A nanobody against a Pseudomonas nuclear transport factor 2 family protein

The binder covers a surface centred on a helix of the target, flanked by loops, a short stretch of strand and the end of the chain. The target is a nuclear transport factor 2 family protein from Pseudomonas, possibly just one domain of it. All structures and binding effects described here are computed, not measured.

Target sequence: ESSKHLVSDFLKAFSSGNLEAISAFFHEDFSWWVAGSLEGLSGTYDRRQMCELLSGITAVYKQGALPVTPISMIAESDRVAVEVQCYAELVNGRIYKNQLHMAIELSDGKIKRIREYMDTVHAYDTFLAP

Starting nanobody: QVQLQESGGGLVQAGGSLRLSCAASGSIAGVLGVTWYRQAPGKQREWVATMLGNGVIAYASSVEGRFTLSRDNAKNTVYLQMNSLKPEDTAVYYCNLFRGSDEYWGQGTQVTVSS

Co-folded model of the target and the binder:
Amino acid sequence: ESSKHLVSDFLKAFSSGNLEAISAFFHEDFSWWVAGSLEGLSGTYDRRQMCELLSGITAVYKQGALPVTPISMIAESDRVAVEVQCYAELVNGRIYKNQLHMAIELSDGKIKRIREYMDTVHAYDTFLAP
Amino acid sequence: QVQLQESGGGLVQAGGSLRLSCAASGSIAGVLGVTWYRQAPGKQREWVATMLGNGVIAYASSVEGRFTLSRDNAKNTVYLQMNSLKPEDTAVYYCNLFRGSDEYWGQGTQVTVSS
């Protein structure tokens, strides 16, 4: 229950696009894995790398953020699985509208690990394809 | 694996122009994006502009209309054309890129705009 509240608060911070607010949730040993074989996007980002990525990429959304809406959340101990929807328009008019699954591990009241799954074809079409 | 080298900085009078280059030592095909930052002495690093791999470009409001990003895929180089330069543009300019979770930074190039 408290794990679900922590994750919900994190998703609100993420949706704000405020990098300081977002990174306040990250454990010192934080990592974020992006699924797939997307050479330009997929892989594991540590705390510093994710903050740098977010600094650059939020600027390409018209509203400066990628809002996410939780659809379903289950928790067991320090593990949370959440399904989210996201929607943002990029400055060139492209729409990123995806459904994600995030497997989240918590530690010491912080987010320690995220494993993110999504429609990789849509992610490619939105961010990588010419 | 990829090394980035910025160049093109220098001393210029207010109102002048400079063209910065960010050259990669290897292929940058498939990168998520290339970002320019700048940092003046005693100040926090400031985001300047980003070009995604798909060609989407965003600029900081302080430089929009004056700075233009472009790239030459054959040379694995991204350019920042800086026009109508102001003293407040004085900073070390850095380029940064991600290829998946691999992150690369250049050493920076100094831009000094005199009044």

Residues are numbered sequentially along each chain, not by an antibody scheme. Every change is in the binder, and each mutant is made from and compared with the incumbent, the best design so far.

What does A58→S do to binding? It is predicted to weaken it greatly. A58, in CDR2, rests against the target's A59 and V60, whereas the serine mutant finds no reliable pose. Serine adds only a hydroxyl, which may be costly to bury against these nonpolar side chains.

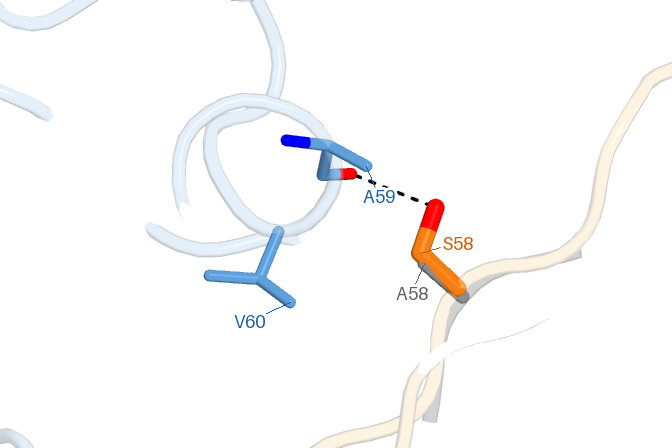
A58→S beside target A59 and V60, with the old side chain gray, the new one orange and target residues blue. The close-ups each come from a single predicted structure, whose polar contacts are dashed; only those that persist from model to model count as bonds in the text.

Relative to the incumbent, would L32→M/G100→P be expected to raise or lower binding? Lower it, most likely. In CDR1, methionine keeps the leucine's contact with target L53 and also reaches G40 and L41. In CDR3, G100 hydrogen bonds through its backbone to target E39, G40 and Y45, while proline merely lies along that stretch. Proline has no backbone NH to donate, a plausible cause, though the two changes cannot be separated.

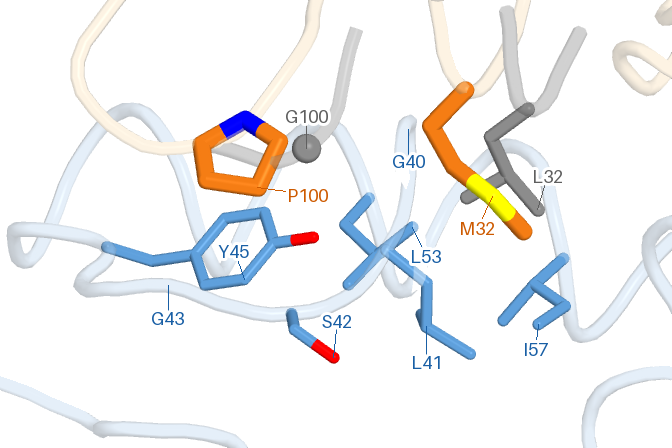
L32→M/G100→P with target G40 to G43, Y45, L53 and I57.

True or false: with G53→A/S101→W, the binder no longer binds as well as the incumbent. True, it is predicted to bind less well. G53 in CDR2 only grazes target F127 and L128, and alanine makes no lasting contact. In CDR3, tryptophan touches target S42 and G43 but gives up the serine's packing on T44 and Y45 and its hydrogen bond to the T44 backbone. Either larger side chain could be responsible.

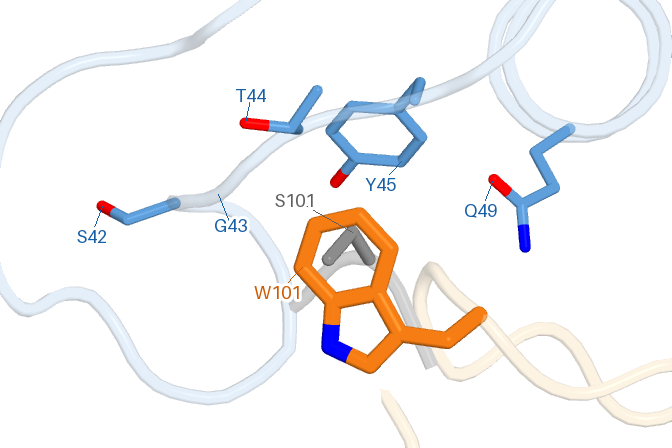
S101→W with target S42 to Y45 and Q49.

What does G53→E do to binding? It weakens it sharply in the prediction. The glycine sits at the fringe of target F127 and L128, and with glutamate the complex cannot be placed with confidence. A charge may be unwelcome beside these hydrophobic residues, or the loop may need glycine's flexibility.

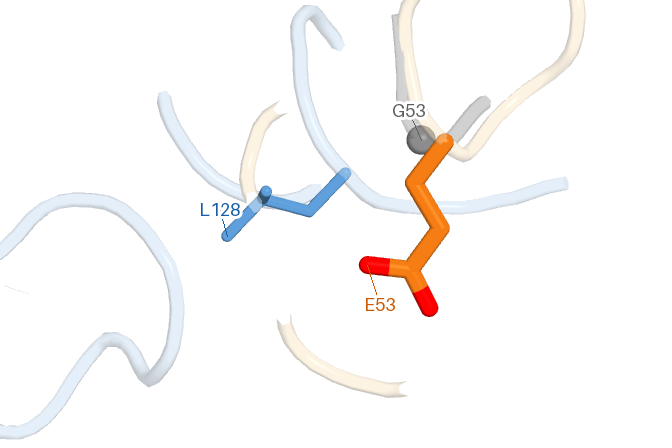
G53→E near target L128.

Would S101→N be expected to raise or lower binding? Lower it, most likely. Like serine, asparagine lies against target G43, T44 and Y45 and hydrogen bonds to the T44 backbone, and its own backbone still bonds to Q49. The contacts do not explain the loss.

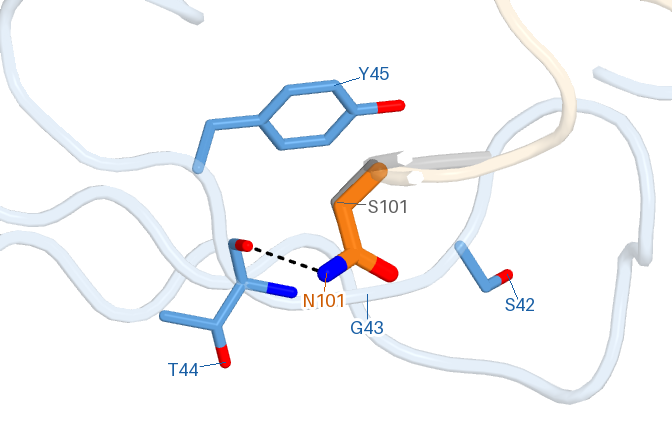
S101→N with target S42 to Y45.

True or false: with F98→W/S101→A, the binder falls behind the incumbent. True, its modelled binding is weaker. F98 in CDR3 nestles among target Y45, Q49, E52 and L53, whereas tryptophan touches only L53 and G56. Alanine keeps the contact with target Y45 and the backbone bond to Q49 but loses the bond to T44. Between them, the binder's G100 loses its bonds to target E39 and Y45. The larger ring may displace the loop, but neither change is tested alone.

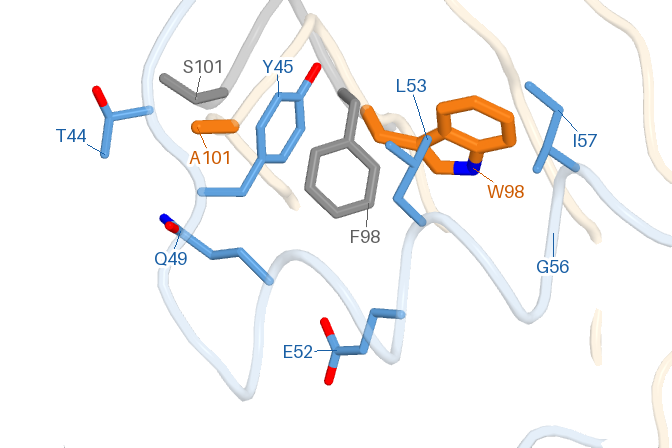
F98→W/S101→A with target T44, Y45, Q49, E52, L53 and G56.

What does V56→N do to binding? The computed effect is a large loss. V56 in CDR2 packs against target V60 and N92, and the asparagine mutant has no dependable pose. The two side chains are similar in size, so the trouble is probably a polar amide replacing a hydrophobic contact.

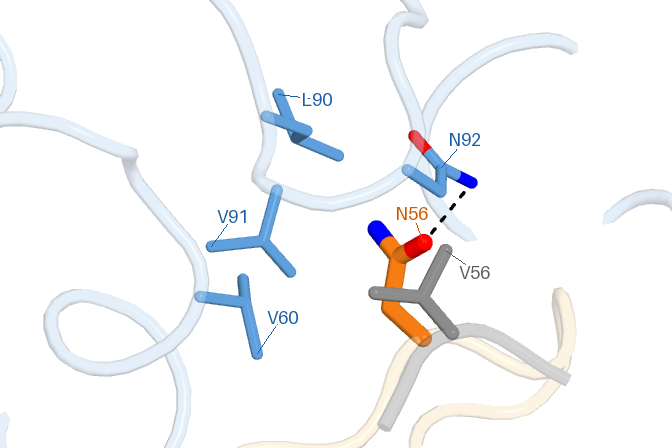
V56→N with target V60 and L90 to N92.

Relative to the incumbent, should L32→M/L52→S raise or lower binding? Lower it, and by a lot, the prediction says. L32 leans on target L53 and L52 of CDR2 on target V60, but the mutant settles into no convincing complex. Serine removes much of a greasy side chain, which could account for this. However, L32→M has now appeared in two losing pairs and may share the blame.

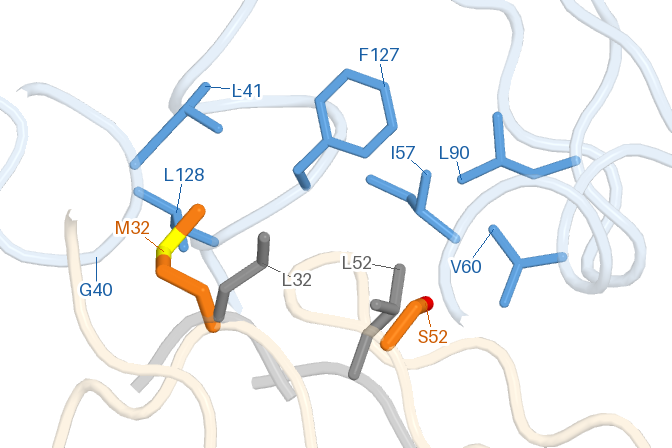
L32→M/L52→S laid onto the earlier design's pose, with target G40, L41, I57, V60 and F127.

True or false: with A58→M, the binder no longer matches the incumbent. True, it is predicted to bind far less well. Alanine's snug contact with target A59 and V60 gives way to an uncertain pose. Methionine is nonpolar, so taken with the serine result, this suggests a site that restricts both size and polarity.

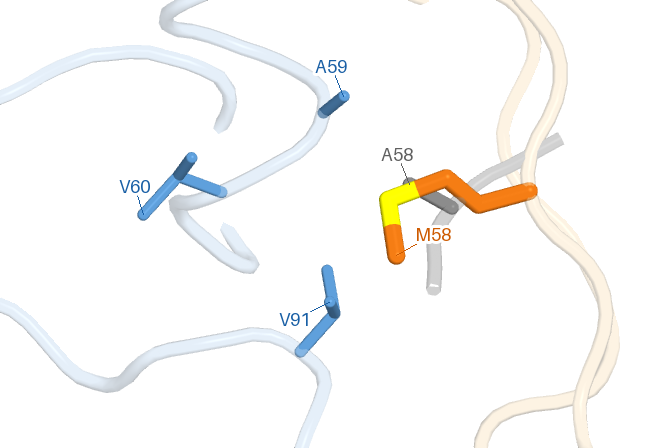
A58→M with target A59, V60 and V91.

What does G100→H do to binding? It is expected to weaken it severely. Glycine brings the CDR3 backbone close enough to bond with target E39, G40 and Y45, and with histidine no trustworthy pose emerges. As with proline, there may be no room for a side chain, or the loop may need a shape that only glycine adopts easily.

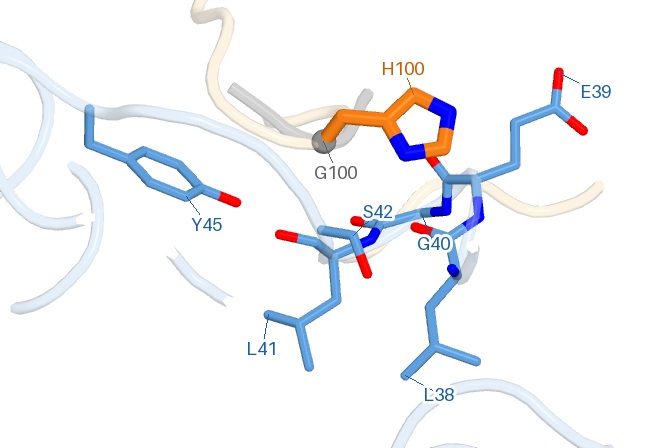
G100→H laid onto the earlier design's pose, with target L38 to S42 and Y45.

Would G30→L/A58→L be expected to raise or lower binding? Lower it, most likely by a wide margin. G30 in CDR1 pairs backbone to backbone with target G40, and A58 sits on target A59 and V60. The double mutant cannot be positioned reliably. Leucine at 58 fits the idea of a cramped site, but the effect at 30 cannot be judged on its own.

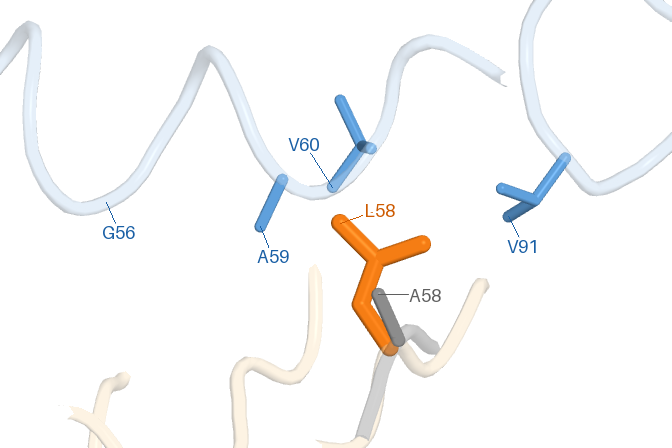
A58→L laid onto the earlier design's pose, with target G56, A59, V60 and V91.

True or false: with E103→Q, the binder no longer binds as well as the incumbent. False; it is predicted to bind better. E103 in CDR3 forms a salt bridge with target R48 but also lies against the like charge of target E52. Neutral glutamine gives up the bridge, packs on Q49 and E52, and hydrogen bonds to the Q49 backbone. Relief of the repulsion seems to outweigh the losses, which include the salt bridge from the binder's R45 to target E52. This mutant becomes the incumbent.

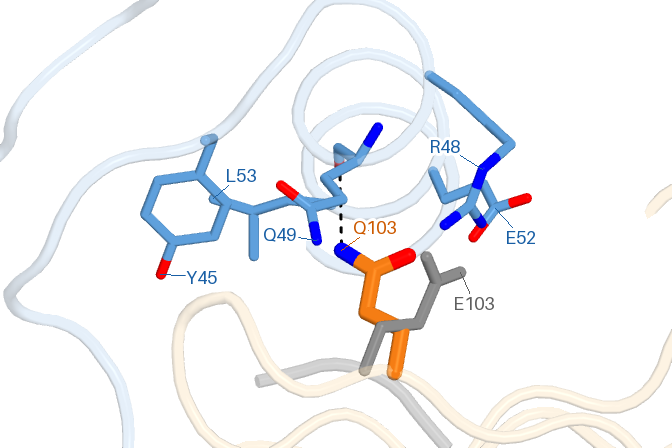
E103→Q with target Y45, R48, Q49, E52 and L53.

What does G33→L/S101→A do to binding? It strengthens it, according to the model. G33 in CDR1 has no stable contact, while leucine reaches L53 and I57 on the target helix. Alanine keeps the serine's contact with target Y45 and the backbone bond to Q49, and also touches T44. The binder's R45 regains its bridge to target E52, though Q103 lets go of Q49. New hydrophobic packing is an appealing explanation, but neither change is isolated. Both are carried forward in the new incumbent.

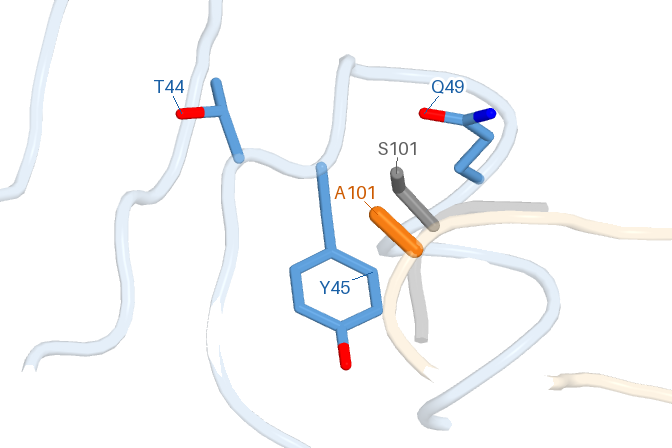
S101→A with target T44, Y45 and Q49.

Relative to this incumbent, would N54→W be expected to raise or lower binding? Lower it, most likely. N54 in CDR2 hydrogen bonds to the backbone of target T126 and lies against F127, L128 and A129. Tryptophan instead bonds to the L128 backbone and rests on P130, at the end of the chain. It may be too bulky to sit where asparagine does.

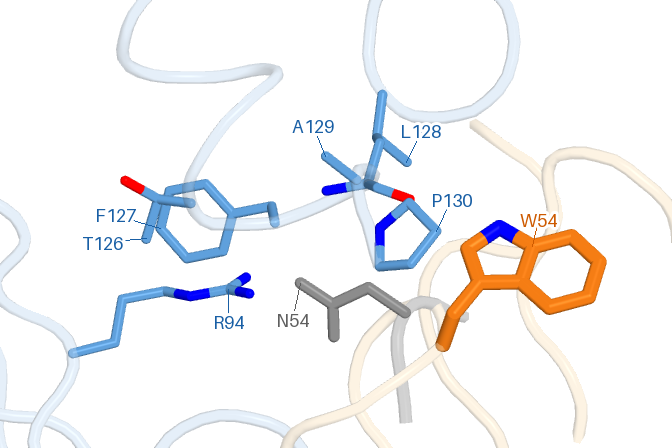
N54→W with target T126 to P130.

True or false: with L32→Q/N54→D, the binder does worse than the incumbent. True, and the predicted drop is large. Glutamine leaves the leucine's hydrophobic partners, target L41 and L53, for E39, G40 and L128. Aspartate loses the bond to target T126 and shifts toward L128 and P130. Its side chain cannot donate a hydrogen bond to a backbone carbonyl as asparagine's can, so either change could be harmful.

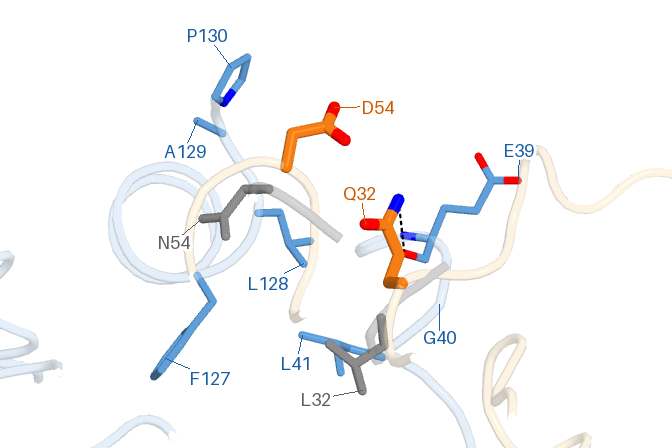
L32→Q/N54→D with target E39 to L41 and F127 to P130.

What does N54→S do to binding? It is predicted to strengthen it. Serine keeps the hydrogen bond to the target's T126 backbone and the packing on F127 and L128, though it no longer touches A129. Both S54 and the neighbouring G53 now bond backbone to backbone with target F127. A smaller donor probably lets CDR2 draw closer, which fits the loss of the T126 bond with tryptophan and aspartate. The serine mutant takes over as incumbent.

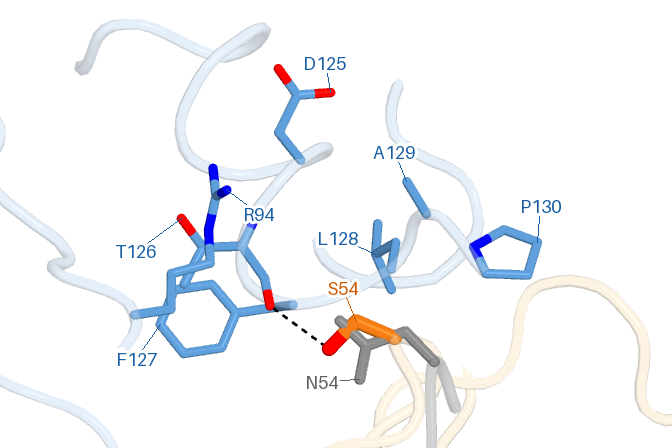
N54→S with target D125 to P130.

Would T50→W be expected to raise or lower binding? Lower it, most likely, and steeply. T50, at the start of CDR2, hydrogen bonds to the backbone of target G56 and packs against G56 and V60. Tryptophan keeps the packing but not the bond. The binder's L33 also loses target L53, and its Y37 loses a hydrogen bond to S55, suggesting that the large ring pushes the binder away from the helix.

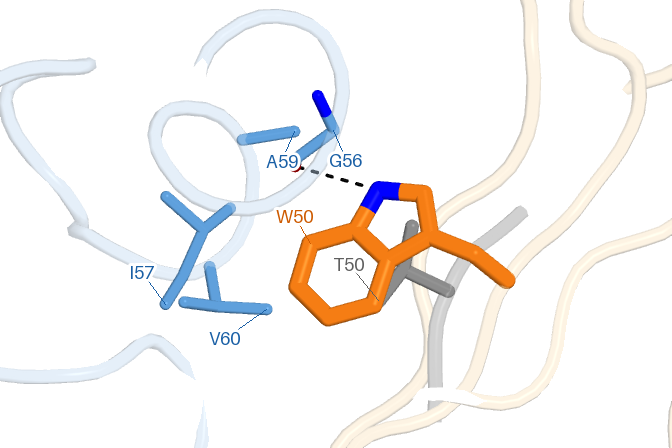
T50→W with target G56, I57, A59 and V60.

The best design overall carries G33→L/N54→S/S101→A/E103→Q. It is predicted to bind far better than the starting nanobody, with a confidently modelled interface.

Final nanobody: QVQLQESGGGLVQAGGSLRLSCAASGSIAGVLLVTWYRQAPGKQREWVATMLGSGVIAYASSVEGRFTLSRDNAKNTVYLQMNSLKPEDTAVYYCNLFRGADQYWGQGTQVTVSS

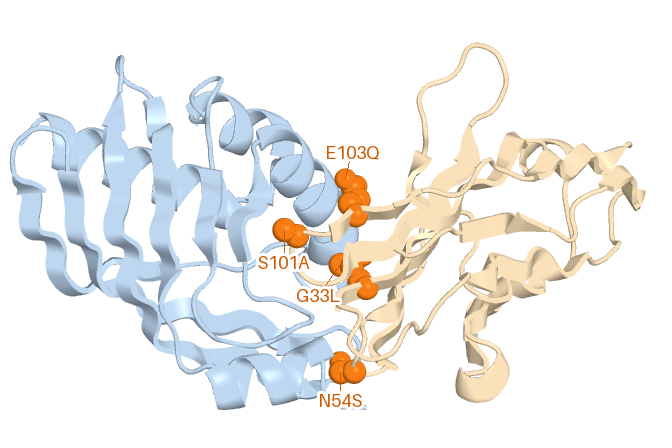
The whole final complex, with the target pale blue, the binder pale orange and the side chains that differ from the start as orange spheres.

What does this target want from a binder? The predictions favor hydrophobic side chains of moderate size along its helix. The binder's L32 and L33 cover target L53, its L52 meets I57, V60 and F127, and its F98 sits among Y45, Q49, E52 and L53. At the edge, they favor valine at 56, by target L90 and N92, and alanine at 58, on A59 and V60. The framework contributes Y37, R45 and W47, against target S55, E52 and A59 respectively, though none of these is varied.

Where the backbones approach each other, the predictions favor small residues: glycine at binder positions 53 and 100, alanine or serine at 101, and compact hydrogen bond donors at 50 and 54, threonine for target G56 and serine for T126. At 103 they favor neutral glutamine, which in the final design hydrogen bonds to target E52. They argue against bulky side chains at binder positions 50, 54, 58 and 100, polar ones at 56 and 58, and negative charge at 53 or 103. The preferences at 32, 33, 52 and 98, and for alanine at 101, are less certain because they rest on paired changes.